Side-chain swaps in a nanobody against OMAG_001070

The target is the UPF0235 protein OMAG_001070 from Candidatus Omnitrophota.

Target sequence: MRIEIKVIPKSSRVLVSEENGILKVYVRDAPDKGKANKSVIELIAEKYNVSKNKVKIIRGETSRNKILEIEL

Starting nanobody, numbered sequentially along the chain: QVQLQESGGGLVAAGGSLRLSCAASGNTFRINPMGWYRQAPGKERELVASIRRSGTTAYADSVKGRFTISRDNAKNTVYLAMASLKPEDTAVYYCAASTYVFAGDEELEPSDVNYWGQGTQVTVSS

A model of the two together, with the target as the first chain:
Amino acid sequence: MRIEIKVIPKSSRVLVSEENGILKVYVRDAPDKGKANKSVIELIAEKYNVSKNKVKIIRGETSRNKILEIEL
Amino acid sequence: QVQLQESGGGLVAAGGSLRLSCAASGNTFRINPMGWYRQAPGKERELVASIRRSGTTAYADSVKGRFTISRDNAKNTVYLAMASLKPEDTAVYYCAASTYVFAGDEELEPSDVNYWGQGTQVTVSS
């Protein structure tokens, strides 16, 4: 399954919210850093109730707009 | 819209046990963390325990080892098993639910809660 997300960097909170049909992923770090992507994977794994290794960033690794593949 | 309905409150002697239930109904597929807050007279509402859809739990220090939160995702129901009850556990217990998704050591805060139950009274007598 593939999903599109928008990363909101440098947030005081770390969470996923669905807003107007858009998945927004709030992280503390800048979007092009490995820590930000680690938070994205953890949050999306929690959202879909899968292991982290089932979640991969397939497009937009250094971008706020990312496409993820989730193995369900 | 989601409605939360608590049950299982009542009067119990110190050292006793109770089991609270909270059933969510309505558009529940977006609910992720659920939990229990409590409010004693004249005090602020405080987190007791929370549980994510994944089963990850958190507890207030004052209830660790005595209370257990669990959930049945198929029934959208959260439970609080309360053992070794003390008079200071006397409060109204509120079920809470959020559409936010958390990971790591992030905790559910009152401002994150989208839906509150009406509350159920727990009274622990000396």

All structures and changes in binding described here were predicted by a computer model, and none was measured.

The first step made four swaps in the nanobody: R52→H in CDR2, and V101→L, A103→V and E107→G in CDR3. R52 had rested against the target's E46. V101 had formed a backbone-to-backbone hydrogen bond with the target's V16 and packed against V16, E46 and K47. A103 had touched the target's E42 and L43, while E107 only grazed its R13. The variant showed a large loss of predicted affinity and could not be placed reliably on the target. Larger side chains at 101 and 103 may have crowded the backbone pairing, though no single swap could be blamed.

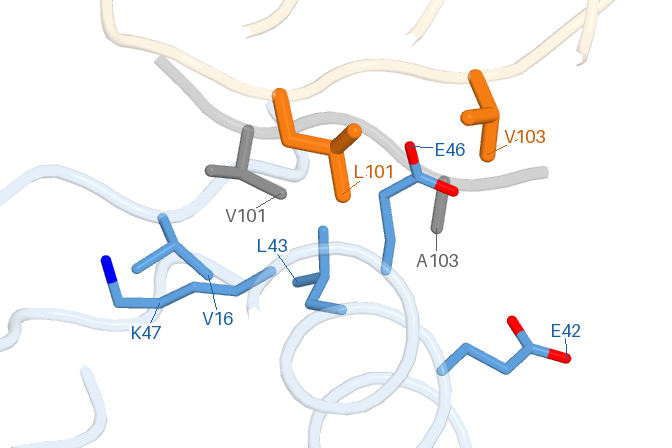
V101→L and A103→V, overlaid on the earlier pose, with old side chains in gray, new ones in orange and target residues, including V16, L43 and E46, in blue. Only one of the repeated predictions is pictured each time, with dashes for its possible hydrogen bonds; the text follows the consensus of the predictions, so the two can differ.

The next step, again from the starting design, paired T99→M with D112→F in CDR3. T99 had brushed the target's V16, and D112 had formed a salt bridge with its R13. With these swaps, affinity was expected to fall sharply. No dependable pose emerged. Phenylalanine cannot supply the negative charge that paired with the arginine, which was one plausible cause.

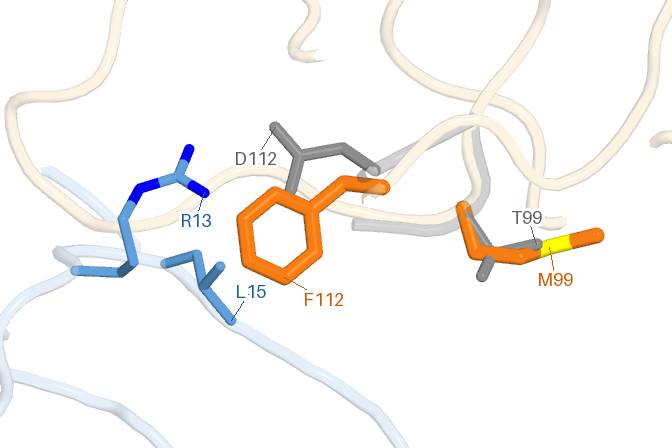
T99→M and D112→F, overlaid on the earlier pose, near the target's R13 and L15.

Then came R53→Y and S54→R in CDR2, with Y100→W and A103→H in CDR3. R53 had lightly touched the target's E46 and N49, and S54 had hydrogen-bonded to E46, including through its backbone. Y100 had lain on the target's L15 and S17, and A103 on its E42 and L43. Swapped into the starting design, the set severely impaired predicted binding. The pose became uncertain, perhaps because so much bulk was added at once.

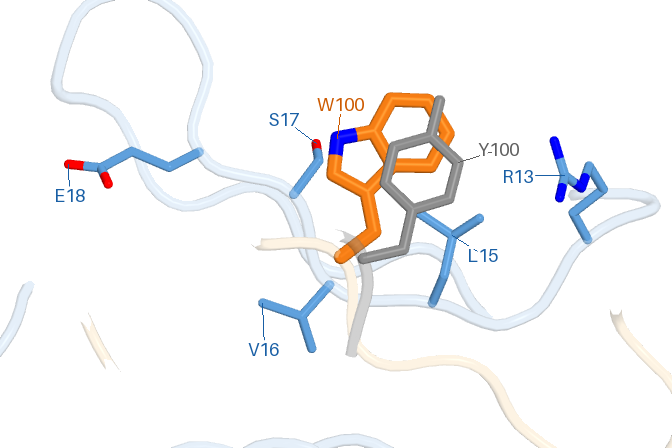
Y100→W beside the target's L15, V16 and S17.

The following step combined R30→S in CDR1 with Y100→K. R30 had barely reached the target's E18, while the Y100 ring covered its L15 and S17. The resulting complex was predicted to bind more tightly than the starting one, and it became the best design so far. S30 made no lasting contact, and K100 still packed on the target's L15 and S17, as the hydrocarbon stretch of a lysine can. Elsewhere, the nanobody's S54 lost its backbone hydrogen bond, and its E106 lost both packing on the target's V14 and a salt bridge with R28. The contacts did not explain the gain.

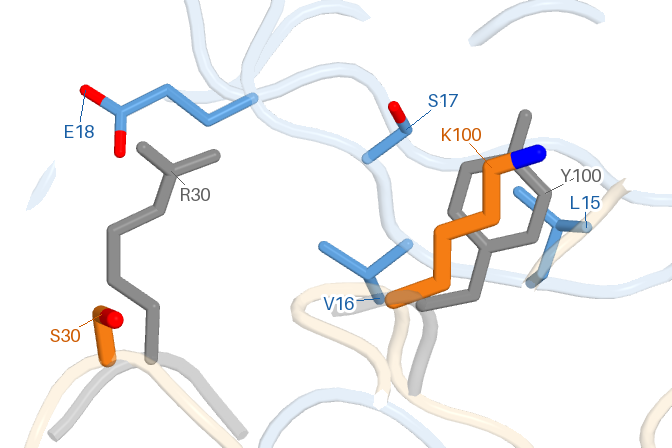
Y100→K and R30→S with the target's L15, S17 and E18.

On that design, S54→T was tried with E109→D in CDR3. S54 still hydrogen-bonded to the target's E46, whereas E109 had no steady partner by then. Predicted affinity after these swaps was greatly reduced. The model found no convincing pose, and the earlier contacts offered little explanation for such a response to two conservative changes.

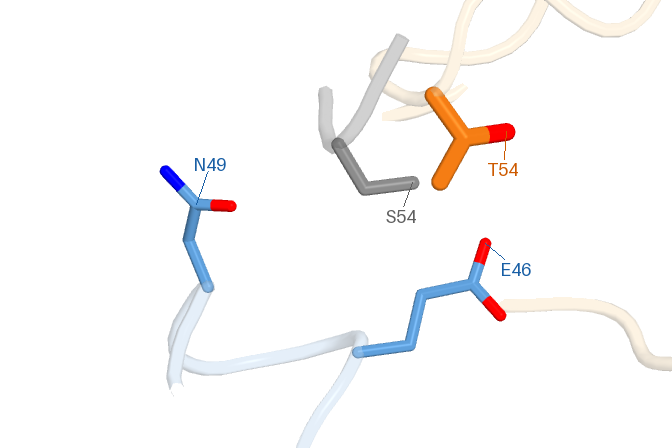
S54→T near the target's E46 and N49.

Four CDR3 swaps followed: V101→A, F102→M, G104→E and D112→Y. V101 had paired with the backbone of the target's V16 and packed on E46 and K47. F102 had leaned on the target's R13 and L15, G104 had no regular contact, and D112 held its salt bridge to R13. This variant suffered a steep drop in predicted affinity and had no well-defined pose. Reduced packing at 101, the missing charge at 112 or the loss of a flexible glycine could each have contributed.

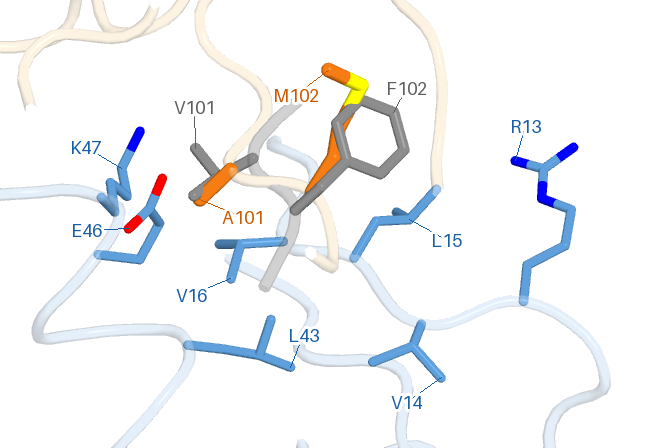
V101→A and F102→M among the target's R13, L15, V16, E46 and K47.

Another step spread across all three loops, with S30→N, N32→F, R52→T and K100→N. S30 had no stable partner, N32 had skimmed the target's E46 and K47, and R52 had just reached E46. Only K100 had packed substantially, on the target's L15 and S17. Given these swaps, affinity would probably decrease greatly. The pose was unresolved, but a short, polar asparagine seemed a poor substitute for the lysine's long chain.

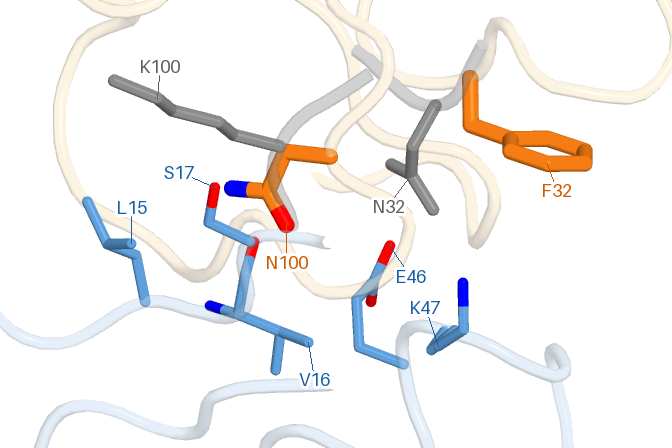
K100→N and N32→F, overlaid on the earlier pose, with the target's L15, S17, E46 and K47.

Next, S54→Y accompanied K100→L, V101→Y and F102→N. S54 had hydrogen-bonded to the target's E46. The other three had run along the target's strand, K100 on L15 and S17, V101 paired with V16, and F102 on L15 and nearby R13. Introduced into the best design so far, the changes badly weakened modelled binding and left no trustworthy pose. A tyrosine may have been too large for the valine's place against the target's E46 and K47, and asparagine offered little nonpolar surface to L15.

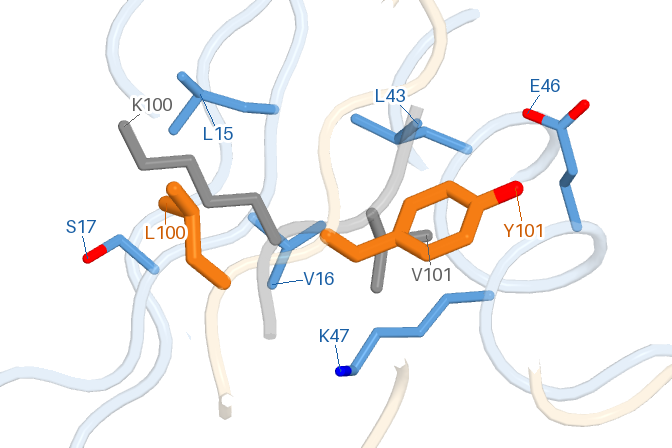
V101→Y and K100→L with the target's L15, V16, S17, E46 and K47.

A103→P and D112→V were then made together. A103 had only a glancing contact with the target's L43, and D112 was paired with its R13. The complex was predicted to bind far less tightly than the best design so far, and its geometry was uncertain. Valine removed the salt-bridging charge, while proline restricts the backbone and lacks an amide hydrogen to donate. Either could have unsettled the loop.

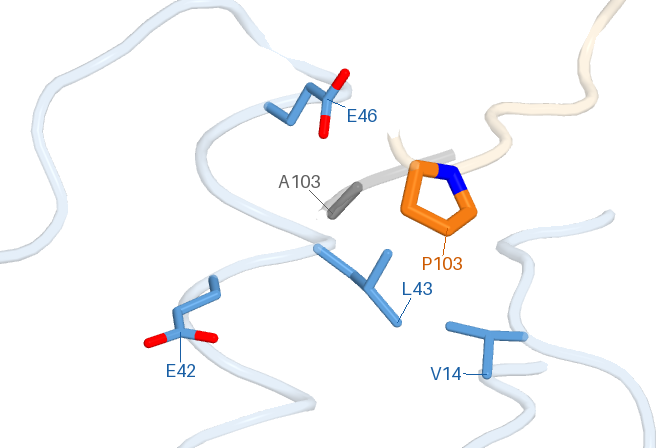
A103→P near the target's V14, E42, L43 and E46.

The next pair was F102→L and E109→L. F102 had packed on the target's R13 and L15, and E109 had no persistent contact. Computed affinity improved, and both leucines were carried forward. L102 kept the contact with the target's L15, while L109 now packed against R13. The nanobody's E106 regained its salt bridge with the target's R28 and added a hydrogen bond to the V14 backbone, although K100 now sat near the like charge of R13. The leucines may have let CDR3 settle more closely around that arginine, but their separate contributions were unknown.

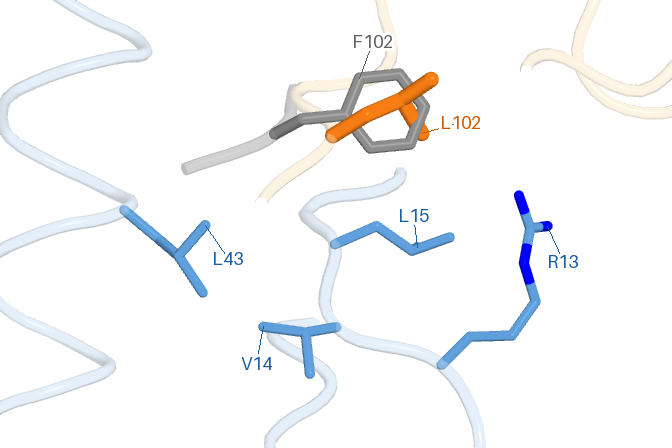
F102→L beside the target's R13, V14, L15 and L43.

From there, K100→H was combined with A103→V. K100 had touched the target's S17 and lain close to its positive R13. A103 by now packed on the target's V14 and shared a backbone hydrogen bond with it. The swaps brought a large loss in predicted affinity. H100 packed on the target's L15 and S17, and V103 on V14, L43 and E46, but the backbone bond at 103 was gone. The branched valine may have pushed the loop out of register, so that broader packing came at the cost of a precise hydrogen bond.

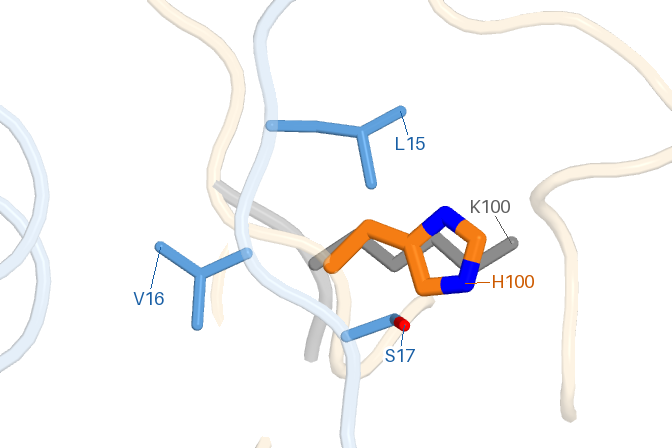
K100→H with the target's L15, V16 and S17.

The subsequent step made N32→H, S54→R, T56→R and D105→S. N32 had hydrogen-bonded to the target's E46, S54 now barely met that residue, and neither T56 nor D105 had a steady contact. With this set, affinity was expected to increase, and it became the best design so far. H32 packed on the target's K47. R54 lay across the target's E46 and hydrogen-bonded to the backbone of A45 and V50, while R56 and S105 made no lasting contacts. Arginine suits the end of a helix, where backbone carbonyls are exposed, so R54 was a plausible contributor. It had also appeared in an earlier, much poorer variant, however, so its value probably depended on the other residues present.

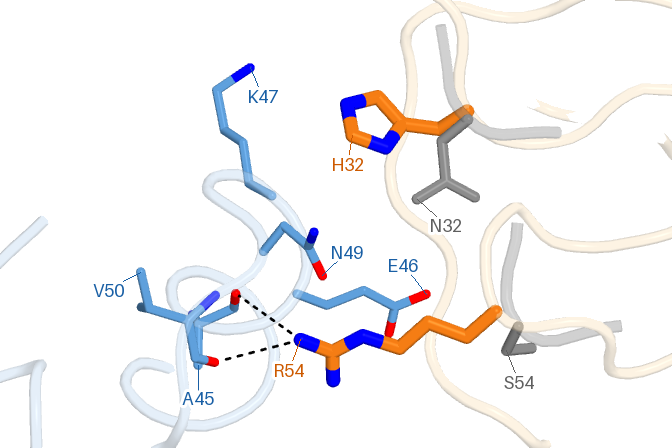
S54→R and N32→H with the target's A45, E46, K47 and V50.

R54→K and V101→K came next. R54 had reached the backbone of the target's A45 and V50, and V101 had paired with V16 while packing on V16, E46 and K47. Placed in the best design so far, the two lysines strongly impaired predicted binding, and no reliable pose remained. Lysine keeps arginine's charge but lacks its broad hydrogen-bonding group. At 101, it would also have put a positive charge near the target's K47.

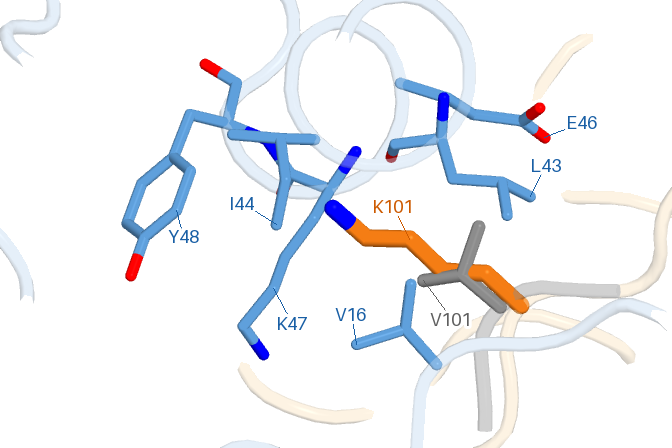
V101→K, overlaid on the earlier pose, among the target's V16, L43, E46 and K47.

A further step made R54→N, V101→A, L102→T and D112→N. R54 had bonded to the target's backbone at A45 and V50, V101 and L102 had held its V16 and L15, and D112 had paired with its R13. This complex was predicted to be much weaker than the best design so far, and the model could not settle on a pose. Shorter side chains probably gave up reach and packing, while asparagine at 112 kept the shape of aspartate without its charge.

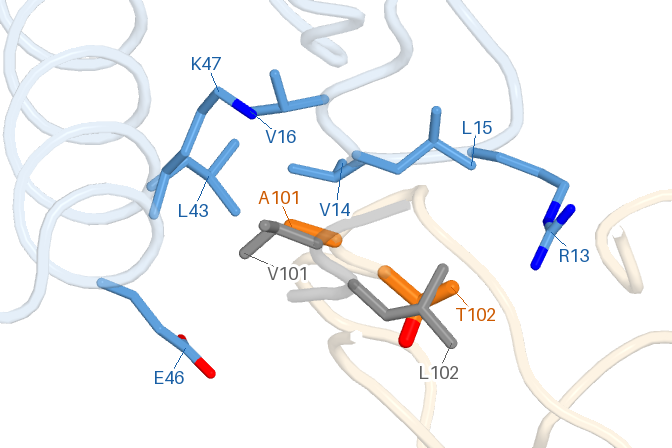
V101→A and L102→T, overlaid on the earlier pose, with the target's L15, V16, E46 and K47.

R54→D was then joined by E106→L, L109→G and D112→E. R54 had lain over the target's E46. E106 had formed salt bridges with the target's R13 and R28, packed on R13 and V14, and hydrogen-bonded to the V14 backbone. L109 and D112 had both engaged R13. Modelled affinity after these swaps was sharply reduced, with no credible pose. Aspartate at 54 may have repelled the target's E46, and leucine could not reproduce the polar bonds of E106. Any effect of lengthening the acid at 112 was hidden among the other changes.

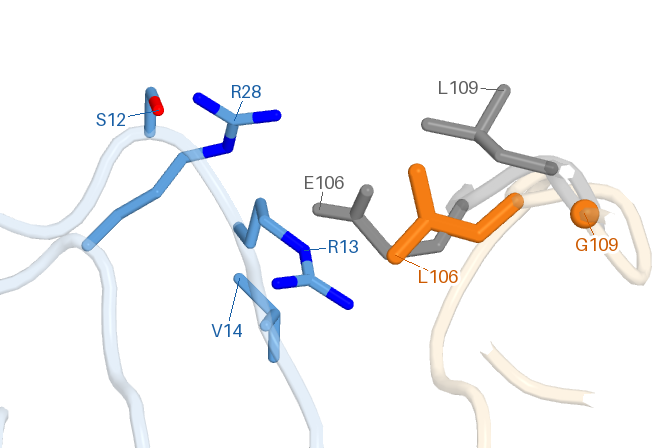
E106→L and L109→G near the target's R13, V14 and R28.

Another step restored two starting residues, through H32→N and R54→S, and added K100→A and E106→G. H32 had touched the target's K47, R54 its A45, E46 and V50, K100 its L15 and S17, and E106 its R13, V14 and R28. The variant showed a large loss of predicted affinity. N32 only brushed the target's E46, A100 grazed its L15 and V16, and S54 and G106 had no steady contacts. The smaller residues apparently left several parts of the site unengaged.

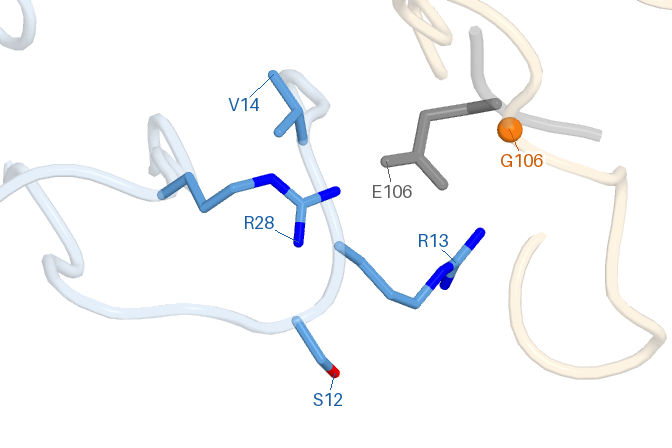
E106→G with the target's S12, R13, V14 and R28.

The best design overall carried R30→S, N32→H, S54→R, T56→R, Y100→K, F102→L, D105→S and E109→L. It was predicted to bind far better than the starting nanobody, with a confidently modelled interface.

Its sequence: QVQLQESGGGLVAAGGSLRLSCAASGNTFSIHPMGWYRQAPGKERELVASIRRRGRTAYADSVKGRFTISRDNAKNTVYLAMASLKPEDTAVYYCAASTKVLAGSEELLPSDVNYWGQGTQVTVSS

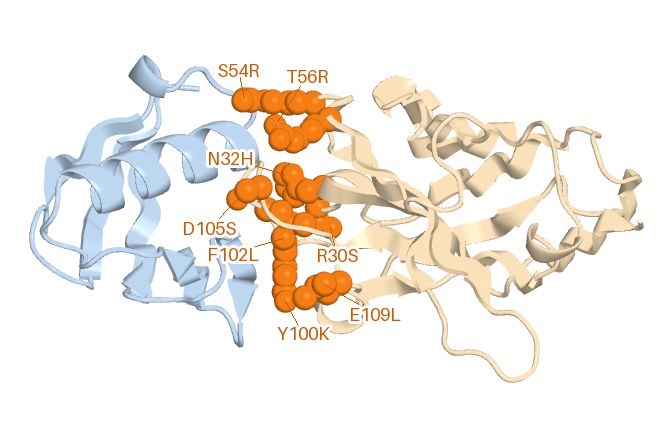
The whole final complex, with the target in pale blue, the nanobody in pale orange and the side chains that differ from the start as orange spheres.

Because every step changed several residues, the preferences at individual positions remained inferences. The predictions favored a CDR3 that paired its backbone with the target's V14 and V16, using a compact valine at 101 and a small alanine at 103. Beside these, lysine at 100 and leucine at 102 covered the target's L15. The target's R13 was best served by acids at nanobody positions 106 and 112, a leucine at 109 and a hydrogen bond from the backbone of E107, with E106 also reaching the target's R28. At the target's helix, the favored design placed histidine 32 against K47 and arginine 54 across E46 to the backbone of A45 and V50.

The predictions argued against resizing the nanobody's V101, enlarging A103, putting a polar residue at 102, removing the charge at 106 or 112, or replacing R54 once it was established. On this evidence, the target favored intact backbone pairing and well-placed acids around its arginines over added bulk.